The starting design was an antibody Fv modelled against a short chain dehydrogenase-like proteobacteria domain-containing protein from Erythrobacteraceae. All structures and binding effects described here were computed, and none was measured.

Target sequence: MGEARHVDWECQRDLPQGALNAHTFFVSQMLPIVREAIEDAACLSLTVALPPAGSDHDGWRKSLAGDLARTYAPKRVNIAGGEPGAALDRVLDYLKDAPGVTGHYVQAHD

Starting design: VH: EVQLVQSGAEVKKPGASVKVSCKASGFSFTSGLFHWVRQRPGQGLEWIGWINVENGKTMFDPKFQGKARITVDASISTAYLELSRLRSDDTAVYYCSRLLSRYWGQGTLVTVSS VL: AVVMTQTPLSLPVTLGQPASISCKSSQSPLQINYNQLVNWFQQRPGQSPKRLIYLTKNLTSGVPDRFSGSGSGTDFTLKISRVEAEDLGVYYCWQLLDLPATFGQGTKLEIK

The two are predicted to dock like this:
């Protein structure tokens, strides 16, 4: 029987420009779907992968990661940022198998 | 055990309304999305819309906007789909689903005929 | 709305052989970085749909591991490594990243 233990939720569509607009859009349109994935009893860990963004987005991304991790403990919830590719894959692989790593926003860099 | 149990089959005349219920058990009813999906005879699945249990906000496929209404009663862990101005091509099985559609109700047949 | 196109619409198979179903999503030409997320469902005659795969590649608990999902961008695949009699029915792909959520037309899996 198959069972998913870690879920990568990849948001690879463009978000609205500006930190407030991107935050508002994500919370209203995507977060309910992300939360349903976390709430599945088979999910023990989830990482949300977001498109790259400037440092003005760090605040909302870090806060959301923390809020999700606290809400769904003992499940691990993290947010990764970056373009699809090897650097992001390394971050996703790290977060997938990192016991105790939760509530972080980790950016992929080349 | 997670279950979604829907109300029984309905027979309606054109122009009438119908309200289908979907009662959830075996999980928390405080958050998440209830989806409604229809399947007309011999056809595929069509998404109607959803309701966010936490805040009551809804989203619909445009072809159901103004025709369908989705509500919840959290006190009895139940979601509802109401369809108005029924036509014969509204004859279908109507399903509810939860948790990224992992769980589905048994379906409710609504038959619209004169 | 995003259109999900399944191929084939009818898939005759021999028991014990592999099967593969394709699902392609439409895409606006103005969106450059677009990856869809797809759930796969099985519906046996007279039954409710059953989720097999969610978020493209995650197997639903209790579903046999002969089912797998893959893909990225706009191209997605459901594979059955060895078809068994219980696998007969209609298969649907579904996306919910770009509302309104939309299903593919369905692929009927049937024995030759």
């Amino acid at each position: 029987m198959g069972e998913a233990r870690h879920v990568d939720w990849e948001c690879q569509r463009d978000l609205p420009q500006g930190a407030l607009n991107a935050h508002t859009f994500f919370v209203s349109q995507m977060l309910p779907i992300v939360r349903e994935a976390i709430e599945d009893a088979a999910c023990l860990s989830l990482t949300v992968a977001l498109p790259p963004a400037g440092s003005d987005h760090d605040g909302w991304r870090k806060s959301l990661a923390g809020d999700l991790a606290r809400t769904y403990a003992p499940k691990r919830v993290n947010i990764a940022g970056g373009e699809p590719g090897a650097a992001l894959d390394r971050v996703l692989d790290y977060l997938k198998d990192a016991p105790g790593v939760t509530g972080h926003y980790v950016q992929a860099h080349d | 055990e997670v279950q979604l149990v829907q109300s029984g089959a309905e027979v309606k005349k054109p122009g009438a309304s119908v309200k289908v219920s979907c009662k959830a058990s075996g999980f928390s009813f405080t958050s998440g999305l209830f989806h409604w999906v229809r399947q007309r005879p011999g056809q595929g699945l069509e998404w109607i819309g959803w309701i966010n249990v936490e805040n009551g906000k809804t989203m619909f496929d445009p072809k159901f906007q103004g025709k369908a209404r989705i509500t919840v009663d959290a006190s009895i862990s139940t979601a509802y789909l109401e369809l108005s101005r029924l036509r014969s091509d509204d004859t279908a099985v109507y399903y509810c689903s939860r948790l990224l559609s992992r769980y589905w109700g048994q379906g409710t047949l609504v038959t619209v005929s004169s | 709305a995003v259109v999900m196109t399944q191929t084939p619409l009818s898939l005759p198979v021999t028991l014990g052989q592999p099967a593969s179903i394709s699902c392609k999503s439409s895409q606006s030409p103005l969106q450059i970085n677009y990856n869809q997320l797809v759930n796969w469902f099985q519906q046996r005659p007279g039954q409710s749909p059953k989720r097999l795969i969610y978020l493209t590649k995650n197997l639903t608990s209790g579903v046999p591991d002969r089912f797998s999902g893959s893909g990225s961008g706009t191209d997605f695949t459901l594979k059955i490594s060895r078809v068994e009699a219980e696998d007969l029915g209609v298969y649907y792909c579904w996306q919910l990243l770009d509302l309104p959520a939309t299903f593919g037309q369905g692929t009927k899996l049937e024995i030759k």

With residues numbered sequentially along each chain, the heavy chain sat against the target helix around P32 to E39. Heavy L33, W50 and L100 covered target P32, I33 and A37, respectively. Target E36 paired with heavy R98 and accepted hydrogen bonds from the backbone of heavy L33, L99 and L100, while target D40 formed salt bridges with heavy R102 and light R51. The light chain lay along a target strand and the loop after it, with light Y54 on target V7, light L37, L55 and L97 around target W9, and light D98 paired with target R13. Each candidate was built from the best design so far, the incumbent, and compared with it.

The first candidate, heavy M59H + light N35H, scored below the starting design. Heavy M59 had only grazed target Q29, while light N35 had rested on target Q12. The variant could not be placed reliably, so how either histidine met the target remained unknown.

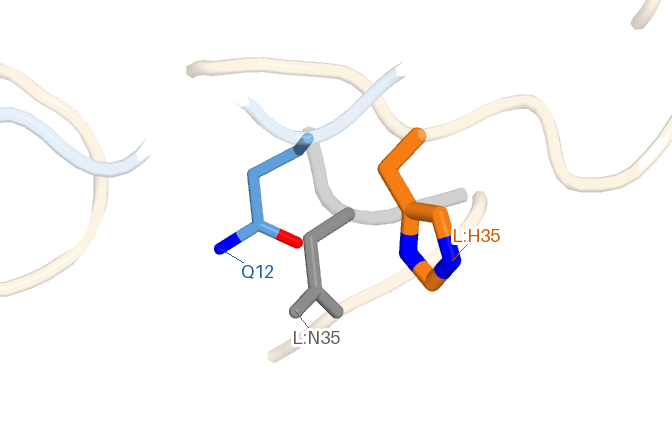
Light N35H is shown beside target Q12, with the old side chain in gray, the new one in orange and the target in blue. Each close-up shows one of several predicted models, with close polar atoms joined by dashes; the discussion ignores those that don't recur across predictions.

With light N33K + light L96I, predicted binding was essentially unchanged. Light N33 had skimmed target Q12 to D14, whereas the lysine formed a salt bridge with target E83. Light I96 lay against target I33 just as the leucine had. Salt bridges often barely repay the cost of shedding water, which may explain why the new contact brought no net benefit. The starting design stayed.

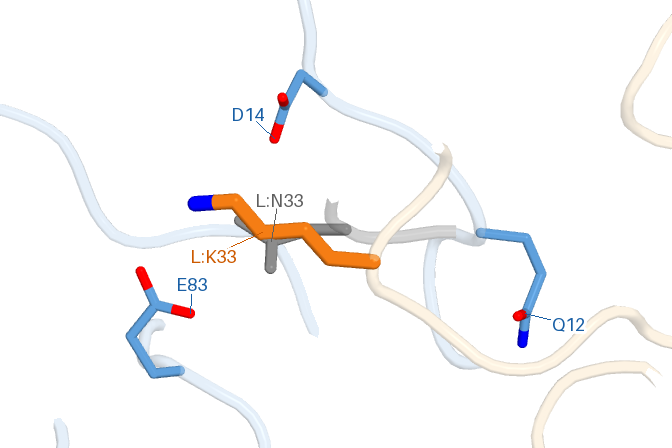
Light N33K is shown with target Q12, D14 and E83.

Heavy L33S + light D98S gave a predicted loss. Heavy L33 had covered target P32 and E36, and light D98 had paired with target R13. No dependable structure emerged, but a small, neutral serine would be expected to supply neither the leucine's nonpolar surface nor the aspartate's charge.

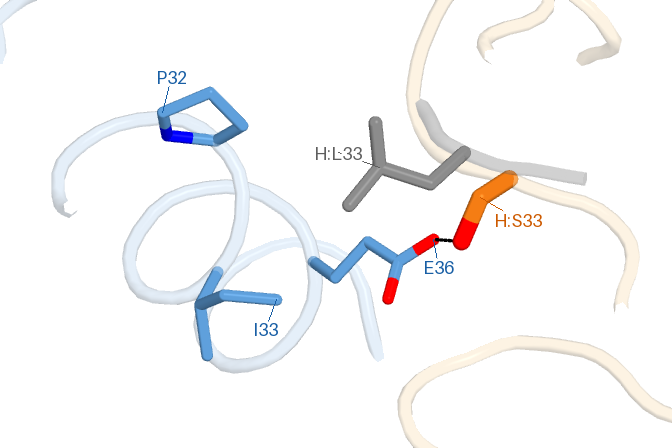
Heavy L33S is shown with target P32, I33 and E36.

For light Y54W + light L59Y, the predicted effect was negative. Light Y54, a framework residue, had leaned on target V7, and light L59 on target G2. Both replacements added bulk and may have crowded this edge of the interface, although their placement was uncertain.

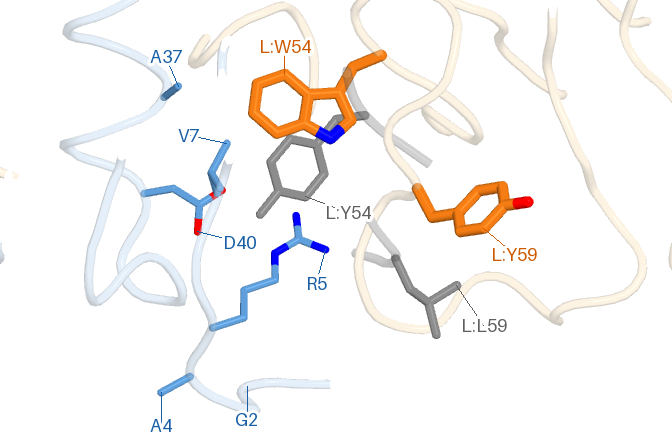
Light Y54W + light L59Y are shown with target residues including G2, R5 and V7.

Light N35H + light S61R scored far below the incumbent. Light N35 had contacted target Q12, and light S61 had brushed target G2 and E3. Arginine might seem suited to a nearby glutamate, but no trustworthy pose supported that pairing. Both candidates containing light N35H had now lost ground, which cast suspicion on it without isolating it.

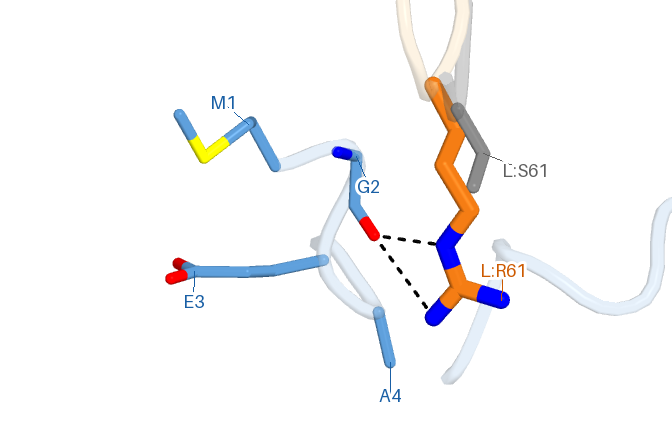
Light S61R is shown beside target M1 to A4.

By the model, light P29L + light A101G was much less likely to bind. Neither original residue had touched the target consistently, and the variant had no clear placement, so contacts did not explain the result. Removing a rigid proline and introducing a flexible glycine may have loosened CDR-L1 and CDR-L3.

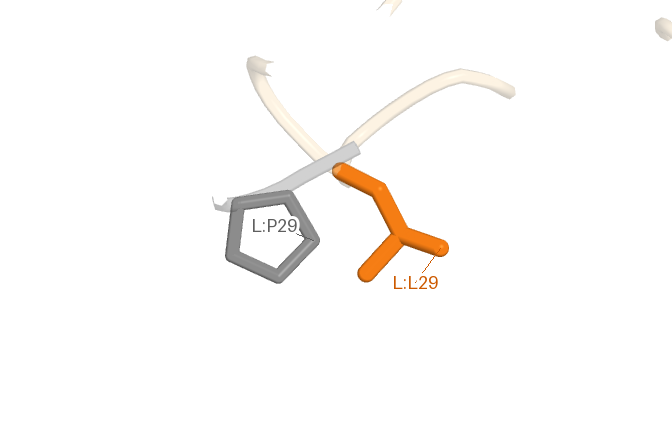
Light P29L is shown with no target residue near enough to draw.

Heavy G32N + heavy L100R reduced predicted binding. Heavy G32 had lain at the fringe of target E36 and E39, while heavy L100 had pressed against target E36 and A37. The new geometry was unresolved. Despite the acids nearby, arginine may have fitted poorly in a leucine's place, or the loop may have needed its glycine.

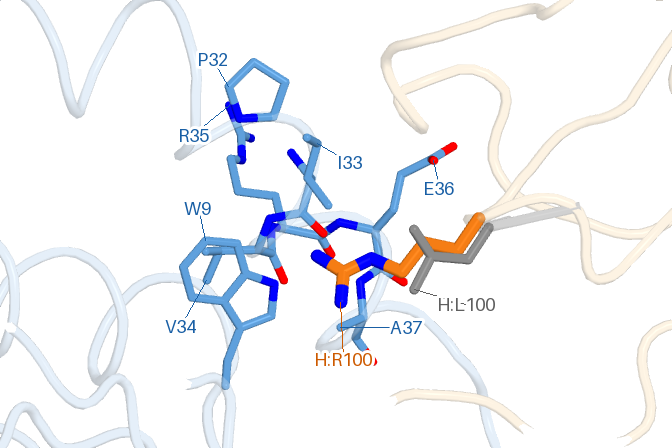
Heavy L100R, laid onto the earlier design's pose, is shown with target W9 and P32 to A37.

Light Q31L + light Y54N brought a large predicted loss. Light Q31 had made only glancing contact with target R13, whereas the ring of light Y54 had covered target V7. Losing that cover to a small polar side chain was a plausible cause, though no reliable complex was available to check it.

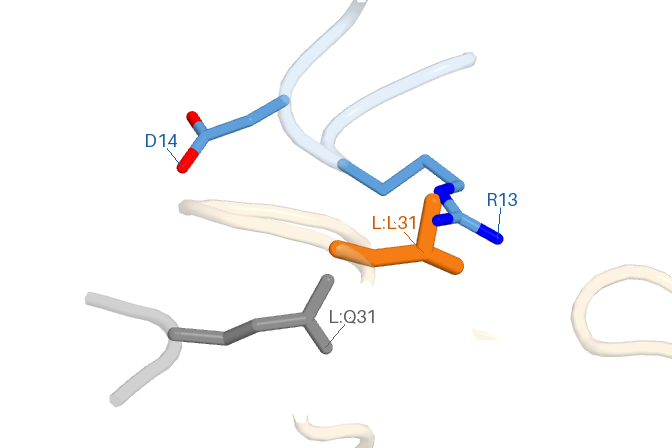
Light Q31L, laid onto the earlier design's pose, is shown with target R13 and D14.

Heavy S31I + heavy L33Y brought a predicted gain. Heavy S31 had hydrogen-bonded to target E39; isoleucine instead lay against target R35 and E39, whose charged tips sit on nonpolar stems. Heavy Y33 kept the contact with target P32 and the backbone hydrogen bond to target E36, but no longer packed against E36. Aromatic rings often sit well on proline, so either replacement could have helped. Although heavy L100 lost its backbone bond to target E36 and light L59 left target G2, this candidate became the incumbent.

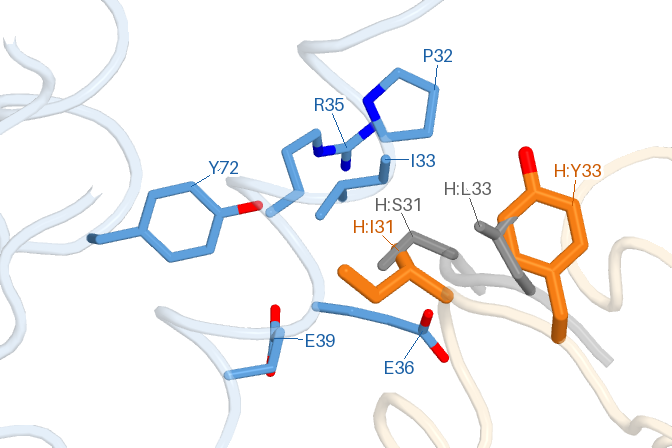
Heavy S31I + heavy L33Y are shown with target residues including P32, R35, E36 and E39.

Light S61N + light L97Q scored below this new incumbent. There, light S61 had hydrogen-bonded to the backbone of target E3, and light L97 had rested on target M30. The asparagine touched target G2 and A42 but lacked that bond, and the glutamine merely brushed target R13. New contacts elsewhere, with target Q12 and V7, apparently did not compensate.

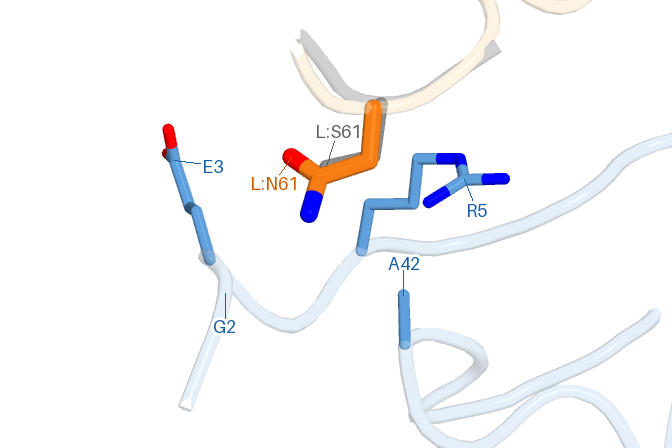
Light S61N is shown with target G2, E3, R5 and A42.

The predicted effect of light N58T + light D98R was strongly negative. Light N58 had hydrogen-bonded to the backbone of target D8, while light D98 had no lasting contact in this incumbent. With the pose undetermined, possible causes included the shorter threonine missing that bond and the arginine repelling target R13.

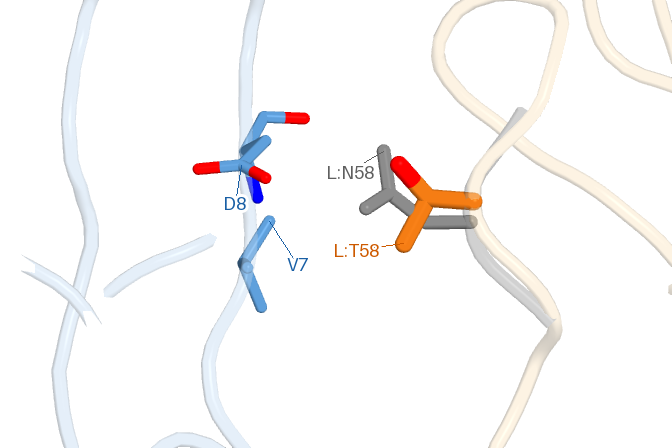
Light N58T, laid onto the earlier design's pose, is shown with target V7 and D8.

With heavy L100T + light L37I, predicted binding was sharply reduced. Both leucines had met target I33, with heavy L100 also against target E36 and A37, and light L37 against target W9. The model settled on no clear arrangement. Threonine and isoleucine both branch next to the backbone and may have failed to fill the same space.

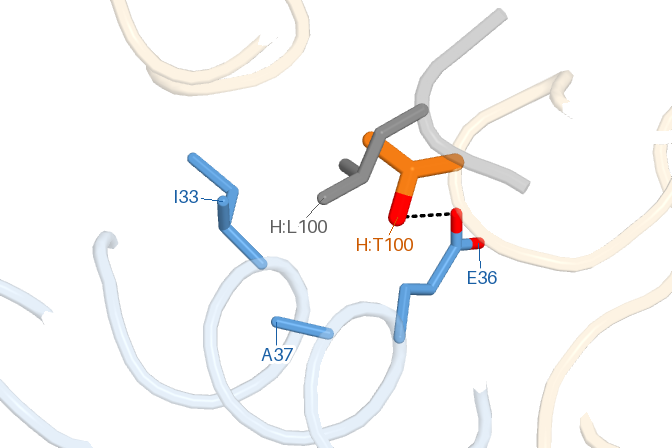
Heavy L100T is shown with target I33, E36 and A37.

Heavy L99G + light L55Y was far less likely to bind, by the model. Heavy L99 had only skimmed target E36, and light L55 had sat against target W9. Glycine may have slackened CDR-H3, or tyrosine may have crowded the tryptophan, but the structure was too uncertain to tell.

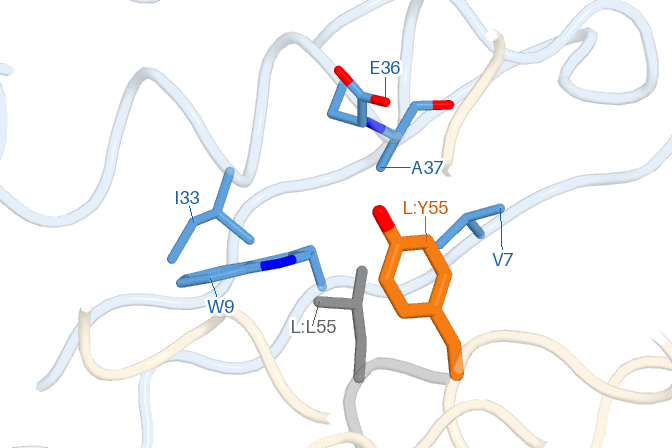
Light L55Y is shown with target residues including V7, W9 and I33.

Light K57H + light S61H produced a large predicted loss. Light K57 had formed a salt bridge with target E10, and light S61 had fitted against target G2 while bonding to the backbone of target E3. The variant could not be positioned with confidence, but histidine, mostly neutral and much larger than serine, probably suited neither role.

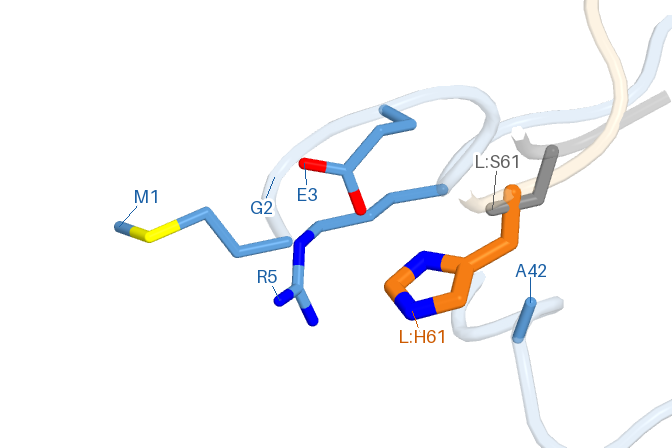
Light S61H is shown with target residues including G2, E3 and A42.

With light N33Y + light N58Y, predicted binding was improved. Light Y58 preserved the hydrogen bond to the backbone of target D8 and added packing against target V7, a natural double role for a ring bearing a hydroxyl. Light residue 33 exchanged faint contacts with target R13 and D14 for equally faint ones with target E10 and P84. The pose also shifted: heavy Y33 and W50 closed onto target I33, while light K57 lost its salt bridge and light L37 left target W9. Neither tyrosine could be credited alone, and both passed into the new incumbent.

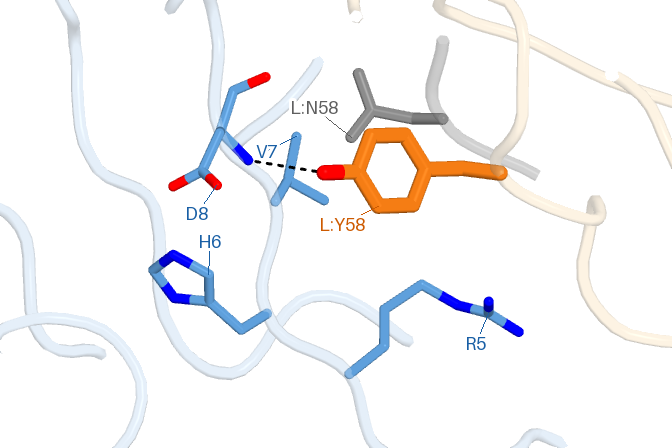
Light N58Y is shown beside target R5 to D8.

Heavy K57D + light Y33N scored above that incumbent. Heavy residue 57 made no steady contact before or after, and the restored light N33 only grazed target P84, so their own contacts did not explain the gain. Nearby, light L30 gained a backbone-to-backbone hydrogen bond with target D14, and light Y34 both bonded to and packed against D14, while light D98 lost a salt bridge with target R13. CDR-L1 may have settled more favorably. Both replacements were carried forward.

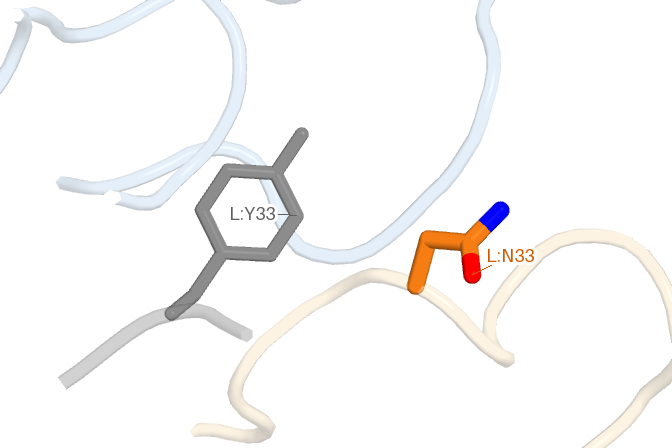
Light Y33N is shown with the old binder laid onto the new pose and no target residue near enough to draw.

For light N35I + light L37I, the model predicted a large loss. Light I35 packed against target Q12, which the asparagine had only brushed, and light residue 37 moved from target Q12 to W9. However, light L30 left target R13, and both light L30 and Y34 lost their hydrogen bonds to target D14. The branched side chains may have made local contacts at the expense of the loop's overall fit.

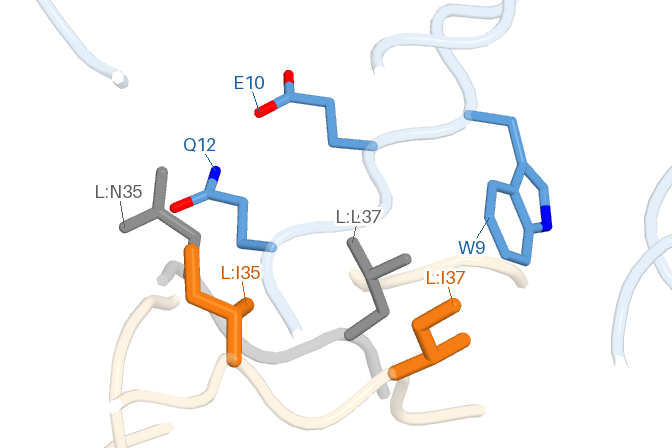
Light N35I + light L37I are shown with target W9, E10 and Q12.

The best design overall carried heavy S31I + heavy L33Y + heavy K57D + light N58Y, with light residue 33 back at its original asparagine. It scored far above the starting design, and its interface was predicted with confidence.

Final design: VH: EVQLVQSGAEVKKPGASVKVSCKASGFSFTIGYFHWVRQRPGQGLEWIGWINVENGDTMFDPKFQGKARITVDASISTAYLELSRLRSDDTAVYYCSRLLSRYWGQGTLVTVSS VL: AVVMTQTPLSLPVTLGQPASISCKSSQSPLQINYNQLVNWFQQRPGQSPKRLIYLTKYLTSGVPDRFSGSGSGTDFTLKISRVEAEDLGVYYCWQLLDLPATFGQGTKLEIK

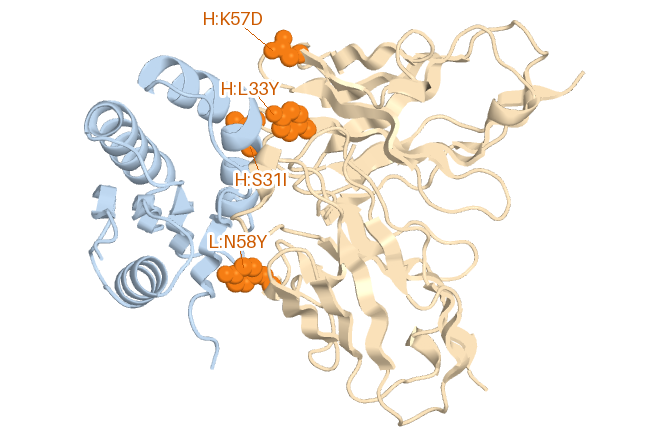
The whole final complex is shown with the target in pale blue, the binder in pale orange and the side chains that differ from the start as orange spheres.

On the target helix, the predictions favored nonpolar and aromatic cover: isoleucine at heavy 31 along target R35, E36 and E39, tyrosine at heavy 33 over target P32, and heavy W50, heavy L100, light L96 and light L97 around target I33. Heavy R98, heavy R102 and light R51, though never varied, supplied positive charge to target E36 and D40 in both the starting and final designs.

Along the strand, the favored design placed leucines at light 55 and 97 against target W9, and tyrosine at light 58 against target V7 and the backbone of D8. Light L30, Y34, Q36 and L37 held the target loop from Q12 to D14 through packing and hydrogen bonds.

Because replacements came in pairs, the warnings for single positions remained tentative. The predictions disfavored polar or charged substitutes for the interface leucines, replacing light N35, Y54 or S61 with the residues tried, and changes likely to reshape a loop, such as new glycines, loss of light P29 or isoleucine at light 37.